The target is a cyclic nucleotide-binding domain-containing protein from the FCB group of bacteria. The site is a largely hydrophobic surface built mostly from helices, with strands and loops alongside, and the binder is a helical miniprotein of 71 residues. All structures and binding effects here come from computation, and none has been measured experimentally.

Target sequence: MTLQDPEWGNMTLRDNKQENLQDILARLALFDTLTRQELHTIERIVHRRRFVPGEMIPTPRSGLFVVVSGTVHVVQRLSDGEQIILDTLKEGELVGEIVPLDDTQPATSILSAEQSVLVGFFRTDLVDLINTHPRMGFKILYRLAQIMSHRMQHAMTDLRKIRTTLMKMENTSQPPTPEEEVGI

Starting binder sequence: MKEVLEKFLERAKEKGHKELIAIAEGLLILPDWLPDSVIKTFLRYSKEWQEENSDDEDAKEILRDAVKEID

In silico complex, binder last:
Amino acid sequence: MTLQDPEWGNMTLRDNKQENLQDILARLALFDTLTRQELHTIERIVHRRRFVPGEMIPTPRSGLFVVVSGTVHVVQRLSDGEQIILDTLKEGELVGEIVPLDDTQPATSILSAEQSVLVGFFRTDLVDLINTHPRMGFKILYRLAQIMSHRMQHAMTDLRKIRTTLMKMENTSQPPTPEEEVGI
Amino acid sequence: MKEVLEKFLERAKEKGHKELIAIAEGLLILPDWLPDSVIKTFLRYSKEWQEENSDDEDAKEILRDAVKEID
Repeated sequence: MTLQDPEWGNMTLRDNKQENLQDILARLALFDTLTRQELHTIERIVHRRRFVPGEMIPTPRSGLFVVVSGTVHVVQRLSDGEQIILDTLKEGELVGEIVPLDDTQPATSILSAEQSVLVGFFRTDLVDLINTHPRMGFKILYRLAQIMSHRMQHAMTDLRKIRTTLMKMENTSQPPTPEEEVGI
Repeated sequence: MKEVLEKFLERAKEKGHKELIAIAEGLLILPDWLPDSVIKTFLRYSKEWQEENSDDEDAKEILRDAVKEID
């Protein structure tokens, strides 16, 4: 009967890291305008789950998830069976139907790249929240809309950069026509 | 509901209201997540909040027009 087992003591000390969910939620952009009382309410609503490396995270058809810890990949299976990584999401980042906006791409999957913890918010939870706590639901939906608008603007910027790069490659590939600049 | 949100976005753009532009754009991206009843409640609450707590007259006008469209 030895109480000096280091592995036994380490197991006990690790029980505390799940008790800080409110602090983690407070740092997420989606919840960063909530009071501590509102975070307490959200903590009771969210669905927390742990994923192991390589585990497929169920695609949330009627909800959204936020990465609390770890890393996930958004992957798409191409028609030839090859998978490509569309996005890599880390702590604080949003995962869900928002990422796969294209219904013509049925093979979009979310894979846990390492041990990860996600919290989930179903559509029915949002409906109930708006109806029962309209101030808190308003805050959450407001931030969600801002996050989505920012993601759309970032994607548009990337497309413009790709167009510019392609136009530069086209110009450097064509032999010089010195008079191309004169007519302006 | 999509038509309501498109008009909401248009009015926000006409006034150059960057915050409400972002909100309208975000709501248009999320149609499958937000049933019409939720969007209507959000717009009504947003209007009432702005009228009681804000000096932003452009936001008040934009939101009044949006709520009028859902009634």

At the outset, the binder's second helix lies along the target helix carrying Leu141 to Gln153, while its third helix covers target Ile130, Pro134 and Phe138. Each trial mutates the template, meaning the best binder so far.

Trial 1 combines p.Glu19Met, p.Glu25Ser and p.Leu27Tyr in the second helix. Glu19 hydrogen-bonds to target Tyr142 and Glu25 to target Ser149 and Gln153, while Leu27 rests on target Leu141. The change is predicted to hurt binding badly. No reliable binding mode emerges, so lost hydrogen bonds and crowding by the tyrosine are both only guesses.

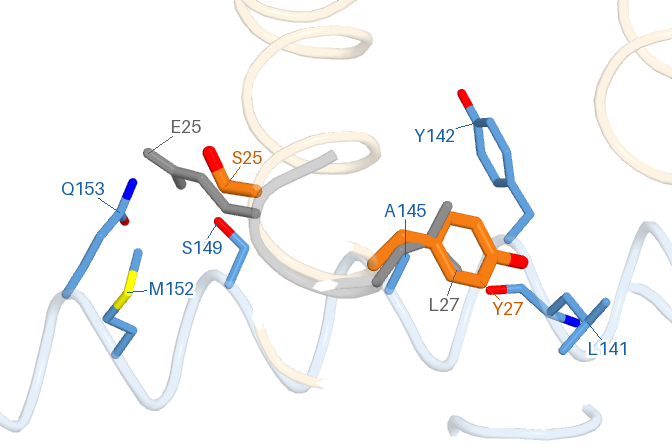
Binder mutations p.Leu27Tyr and p.Glu25Ser near target Leu141, Ser149 and Gln153, with old side chains gray, new ones orange and target residues blue. These views use one predicted model apiece and draw its polar contacts as dashes; only those that persist from model to model count as bonds in the text.

Trial 2 makes p.Phe42Tyr in the third helix, where the phenylalanine sits among target Phe138, Leu141 and Tyr142. Carrying it, the binder is expected to attach far less firmly. The complex cannot be modelled with confidence, but the only addition is a hydroxyl, which probably finds neither room nor a partner in this greasy patch.

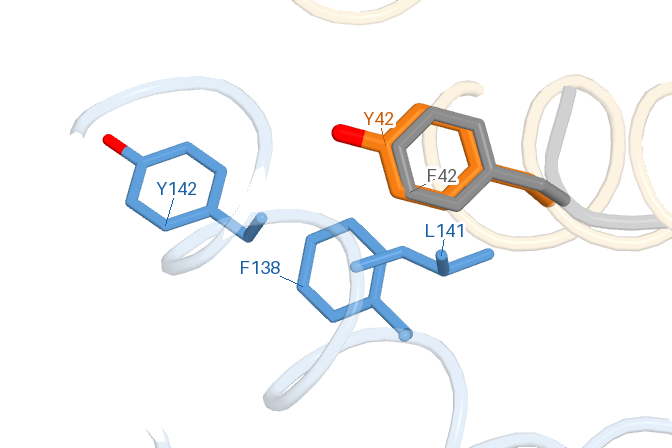
Binder p.Phe42Tyr with target Phe138, Leu141 and Tyr142.

Trial 3 brings p.Glu19Tyr, p.Gly26Ala and p.Leu27Glu to the second helix. Glu19 and Leu27 meet target Tyr142 and Leu141 respectively, and Gly26 grazes target Ala145, Met148 and Ser149. The variant is predicted to bind much worse, with no dependable placement. A carboxylate facing leucine is a plausible culprit, though the mutations cannot be separated.

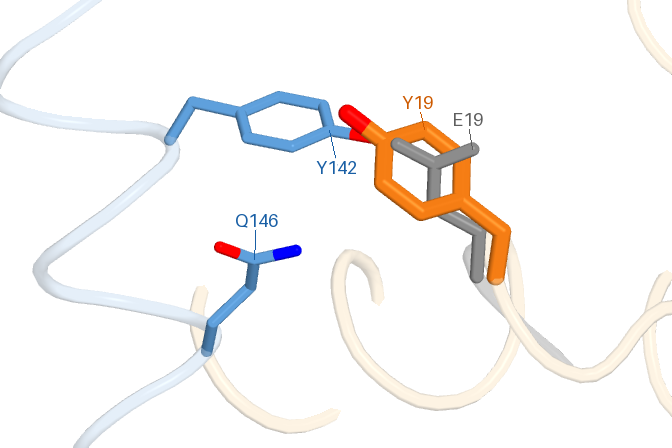
Binder p.Glu19Tyr, overlaid on the template's pose, with target Tyr142 and Gln146.

Trial 4 tests p.Trp49Asp, replacing a third-helix tryptophan that has no lasting contact with the target. The change is predicted to help binding, and it enters the template. Asp49 only brushes target Phe138, while the backbone of binder Trp33 gains a hydrogen bond to target Arg123. Removing the bulky ring may let the binder settle differently; the local contacts explain little.

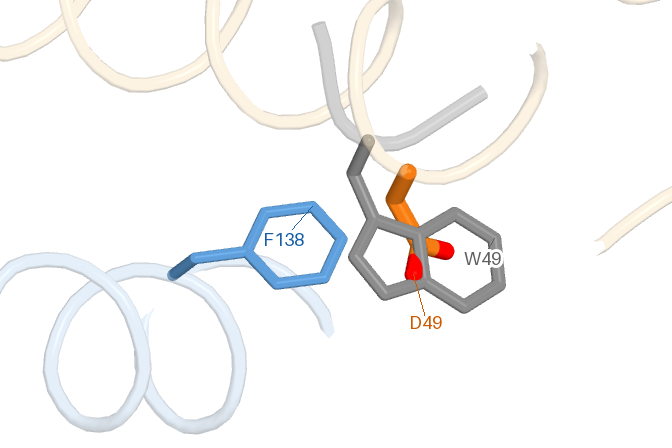
Binder p.Trp49Asp beside target Phe138.

Trial 5 introduces p.Ala22Pro in the second helix, where the alanine backbone hydrogen-bonds to target Ser149. With proline, the binder is expected to attach more firmly, and this too is kept. Pro22 lightly touches target Ala145 and Ser149, binder Glu19 loses its hold on target Tyr142, and binder Glu25 loses its bond to target Gln153. Those losses hardly explain a gain, but proline may stiffen the backbone in a useful shape.

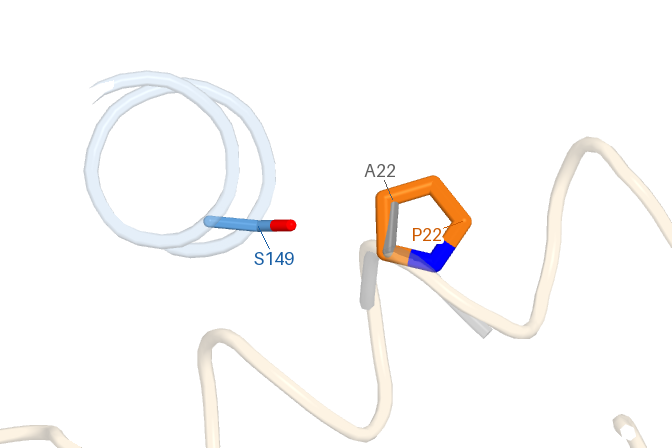
Binder p.Ala22Pro beside target Ser149.

Trial 6 makes p.Tyr45Glu, at a third-helix residue lying against target Pro134, Arg135 and Phe138. The variant is predicted to bind about equally, so the template stands. Glu45 still meets target Pro134 and Phe138, while binder Asp49 now contacts target Phe138 and forms a salt bridge with target Arg135, perhaps offsetting the lost ring.

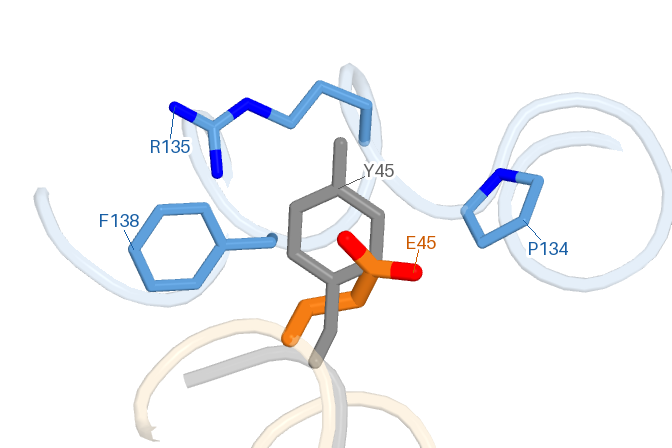
Binder p.Tyr45Glu with target Pro134, Arg135 and Phe138.

Trial 7 places p.Asp65Gly in the fourth helix, where the aspartate makes no persistent target contact. The change is computed to be neutral for binding and is not retained. Glycine makes none either, as befits a position away from the interface.

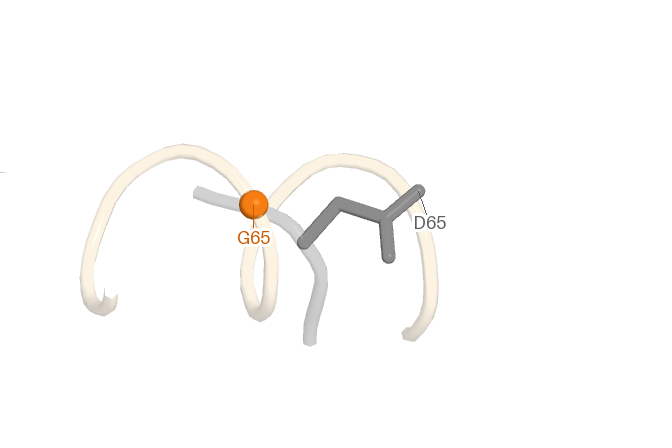
Binder p.Asp65Gly, with no target residue near enough to draw.

Trial 8 joins p.Leu27Ala, p.Val38Arg and p.Asp49Asn. In this template Leu27 leans on target Ala145, Val38 in the third helix meets target Val127 and Ile130, and Asp49 skims target Phe138. The binder is expected to attach far less firmly and has no convincing docked position. I suspect the long, charged arginine facing aliphatic side chains, although it is not tested alone.

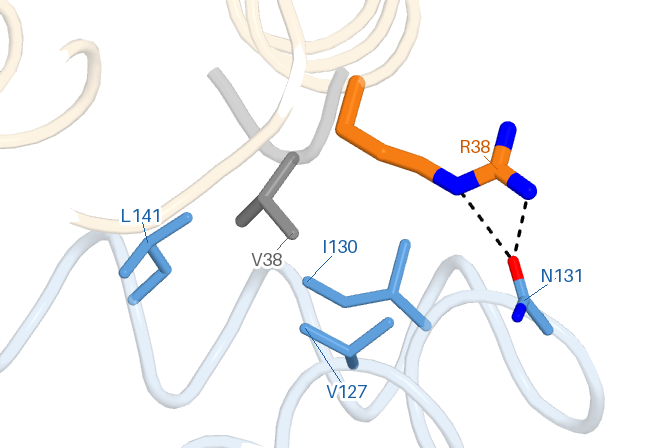
Binder p.Val38Arg with target Val127, Ile130, Asn131 and Leu141.

Trial 9 combines p.Glu19Asp, p.Ile23Trp and p.Pro35Ala. Glu19 now scarcely reaches target Tyr142, Ile23 in the second helix nestles against target Tyr142, Ala145 and Gln146, and loop residue Pro35 covers target Val127. The variant is predicted to bind much worse, and its placement is uncertain. Tryptophan may be too large here, or the loop may need proline's rigidity.

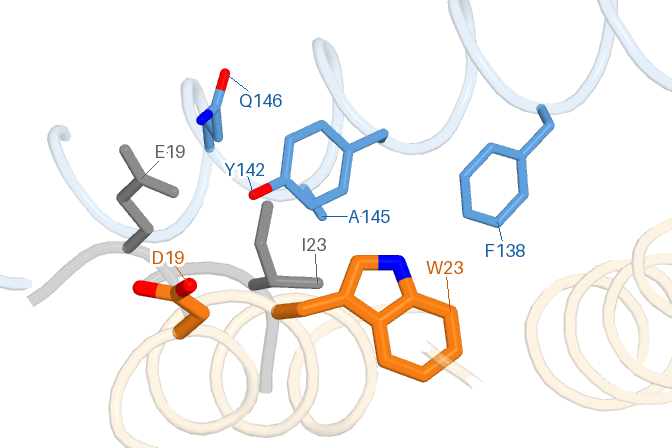
Binder p.Ile23Trp and p.Glu19Asp with target Tyr142, Ala145 and Gln146.

Trial 10 tests p.Glu25Asp, shortening the side chain that hydrogen-bonds to target Ser149. The change is predicted to hurt binding. Asp25 makes only glancing contact with target Ser149 and Gln153, and the hydrogen bond is gone. Since the charge is unchanged, reach is probably what matters.

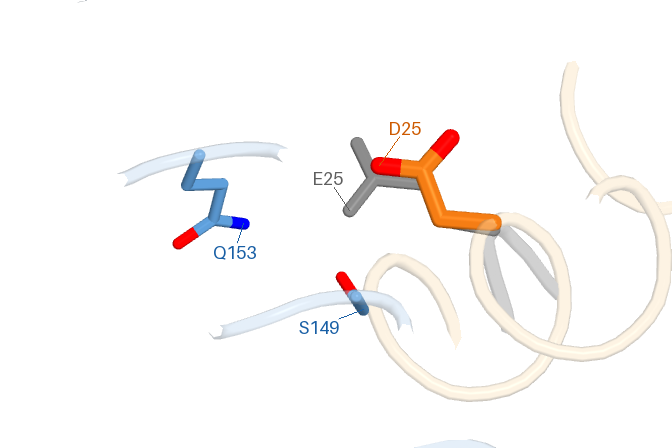
Binder p.Glu25Asp with target Ser149 and Gln153.

Trial 11 makes p.Phe42Ala, removing the ring that contacts target Phe138, Leu141 and Tyr142. The binder is expected to attach about as firmly, and the template keeps phenylalanine. Ala42 retains only target Phe138. Binder Pro22 and Leu27 pick up target Gln146 and Leu141 respectively, and binder Ser46 hydrogen-bonds to target Tyr142. Meanwhile binder Trp33 leaves target Ser62 and Gly63, and binder Pro35 leaves target Val127. The interface seems to compensate by shifting.

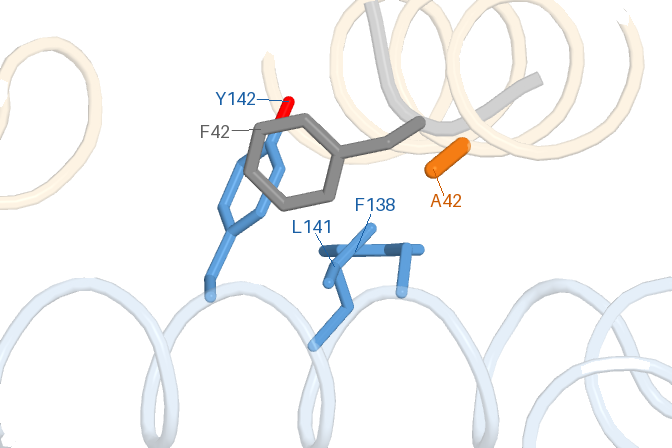
Binder p.Phe42Ala with target Phe138, Leu141 and Tyr142.

Trial 12 groups p.Glu25Ser, p.Gly26Leu and p.Phe42Tyr. Glu25 bonds to target Ser149, Gly26 lies just against target Ala145, Met148 and Ser149, and Phe42 occupies the patch around target Phe138. The variant is predicted to bind far worse and yields no trustworthy complex. The tyrosine alone was enough for such a drop, so we learn little about the other mutations.

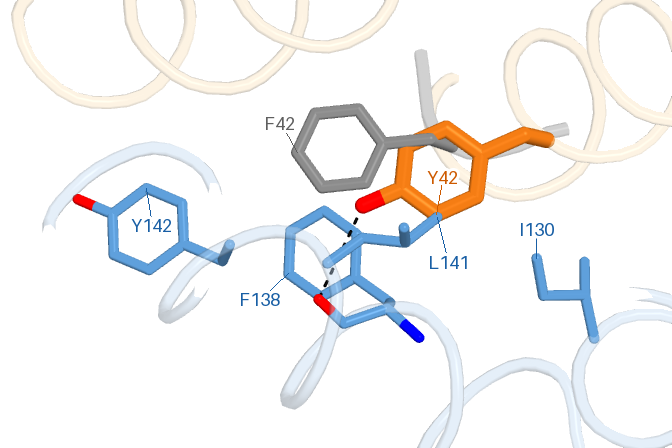
Binder p.Phe42Tyr with target Ile130, Phe138, Leu141 and Tyr142.

Trial 13 makes only p.Gly26Gln, where the glycine faces target Ala145, Met148 and Ser149. The change is computed to hurt binding severely, leaving no reliable arrangement to inspect. The helices probably approach too closely to admit a side chain, which would also fit the earlier variants containing alanine or leucine here.

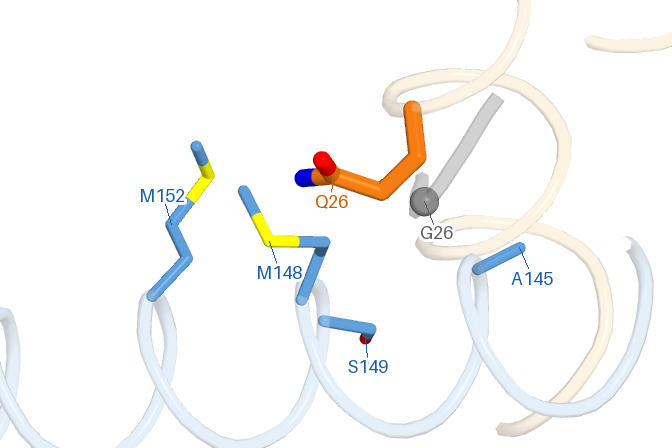
Binder p.Gly26Gln with target Ala145, Met148, Ser149 and Met152.

Trial 14 combines p.Ile29Val, p.Leu30Ala and p.Tyr45Arg. In the second helix, Ile29 contacts target Met148 and Met152 and Leu30 contacts target Leu144; Tyr45 lies over target Pro134, Arg135 and Phe138. The binder is expected to attach much less firmly. Val29 keeps the methionines, Ala30 meets target Val99 and Met148 instead of Leu144, and Arg45 retains only target Pro134. Binder Trp33 moves from target Gly63 to target Ile98 and Leu144. Reduced hydrophobic bulk and repulsion from target Arg135 could each contribute.

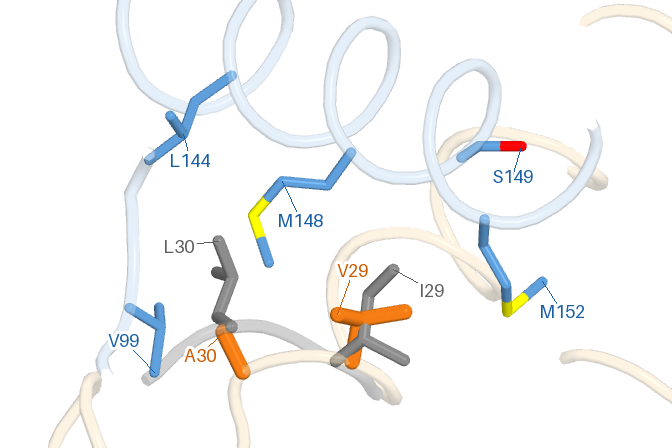
Binder p.Ile29Val and p.Leu30Ala with target Val99, Leu144, Met148 and Met152.

Trial 15 tests p.Phe42His, again at the ring facing target Phe138, Leu141 and Tyr142. The variant is predicted to bind far worse. His42 keeps target Phe138 and Leu141 but loses Tyr142, while binder Trp33 and Val38 lose target Ser62 and Val127 respectively. With alanine tolerated and both tyrosine and histidine penalized, burying a polar group here appears costlier than removing the ring.

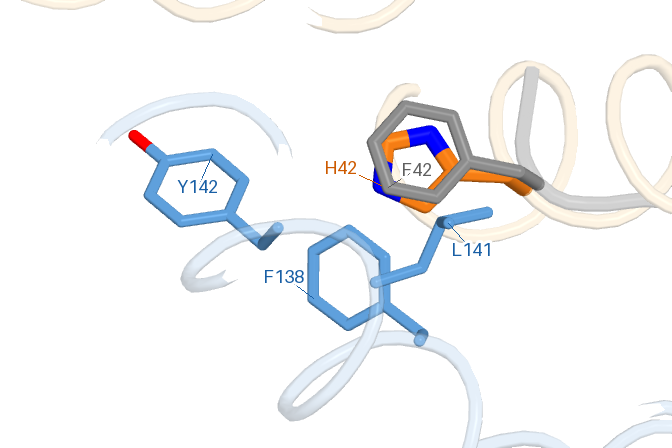
Binder p.Phe42His with target Phe138, Leu141 and Tyr142.

Trial 16 brings together p.Lys18Pro, p.Pro31Lys and p.Thr41Ala. Lys18 in a loop and Pro31 in the second helix have no sustained target contact, while Thr41 in the third helix rests on target Ile130. The change is predicted to help binding, and all three mutations enter the template. Pro18 and Lys31 stay off the target and Ala41 just grazes target Ile130, but binder Leu30 gains target Ile98 and Ala145, and binder Trp33 also gains target Ile98. Proline generally suits a loop better than a helix, so the second helix may seat better, though no single mutation can be credited.

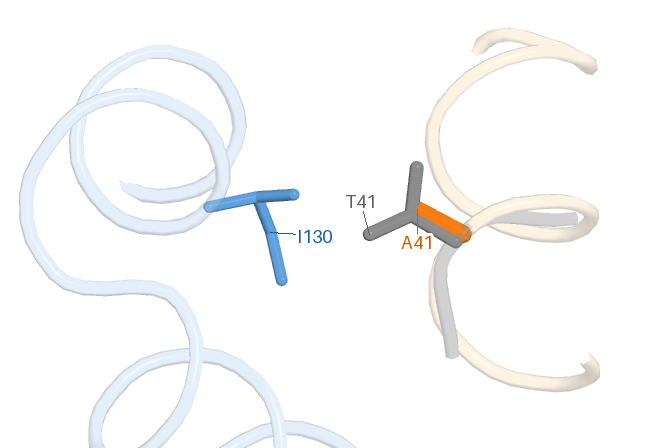
Binder p.Thr41Ala beside target Ile130.

Trial 17 makes p.Leu30His, where the leucine is now surrounded by target Ile98, Leu144, Ala145 and Met148. Carrying histidine, the binder is expected to attach far less firmly, and it cannot be placed with any certainty. A polar ring is probably a poor match for this nonpolar hollow.

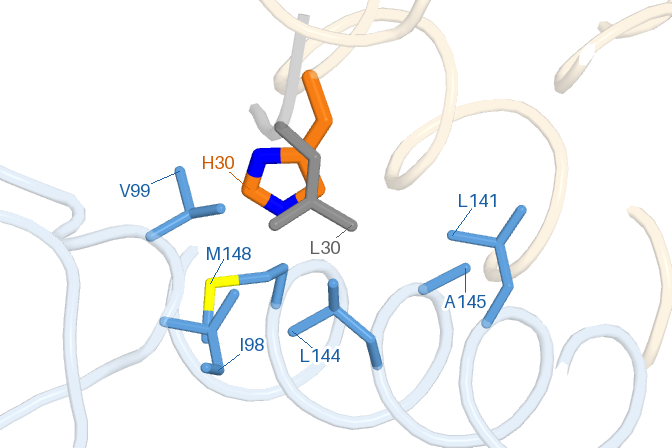
Binder p.Leu30His with target Ile98, Leu144, Ala145 and Met148.

The best design overall is the template from trial 16, carrying p.Lys18Pro, p.Ala22Pro, p.Pro31Lys, p.Thr41Ala and p.Trp49Asp. It is predicted to bind far better than the starting binder, and its interface is modelled with confidence.

Final binder sequence: MKEVLEKFLERAKEKGHPELIPIAEGLLILKDWLPDSVIKAFLRYSKEDQEENSDDEDAKEILRDAVKEID

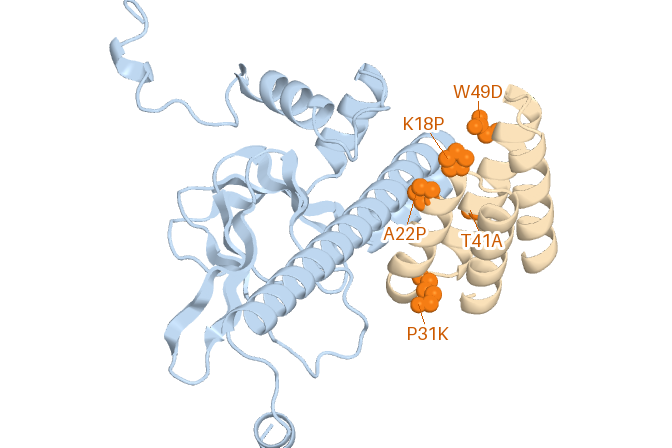
The whole final complex, with the target pale blue, the binder pale orange and side chains that differ from the start as orange spheres.

For this target, the predictions favor a hydrophobic binder face spread over two helices. On the second helix, Ile23 meets target Tyr142 and Gln146, Ile29 meets target Met148 and Met152, and Leu30 fills the hollow by target Ile98 and Leu144. Binder Trp33 lies against target Ser62 to Leu64, Ile98, Phe122 and Arg123, and hydrogen-bonds to the backbone of target Arg61. Further along, binder Leu34 covers target Leu141, binder Pro35 and Val38 cover target Val127, and binder Phe42 and Tyr45 meet target Phe138.

The single mutations give the clearest guidance on what the predictions prefer in the binder: glutamate's reach at 25, glycine at 26, leucine at 30 and a nonpolar residue at 42, with more latitude at 45. They disfavor polar rings at 30 and 42 and, less certainly, extra bulk at 23 or charge at 27 and 38. The predicted gains come from leaving this core intact and adjusting its margins, by removing an idle tryptophan and by changes that plausibly tune the backbone.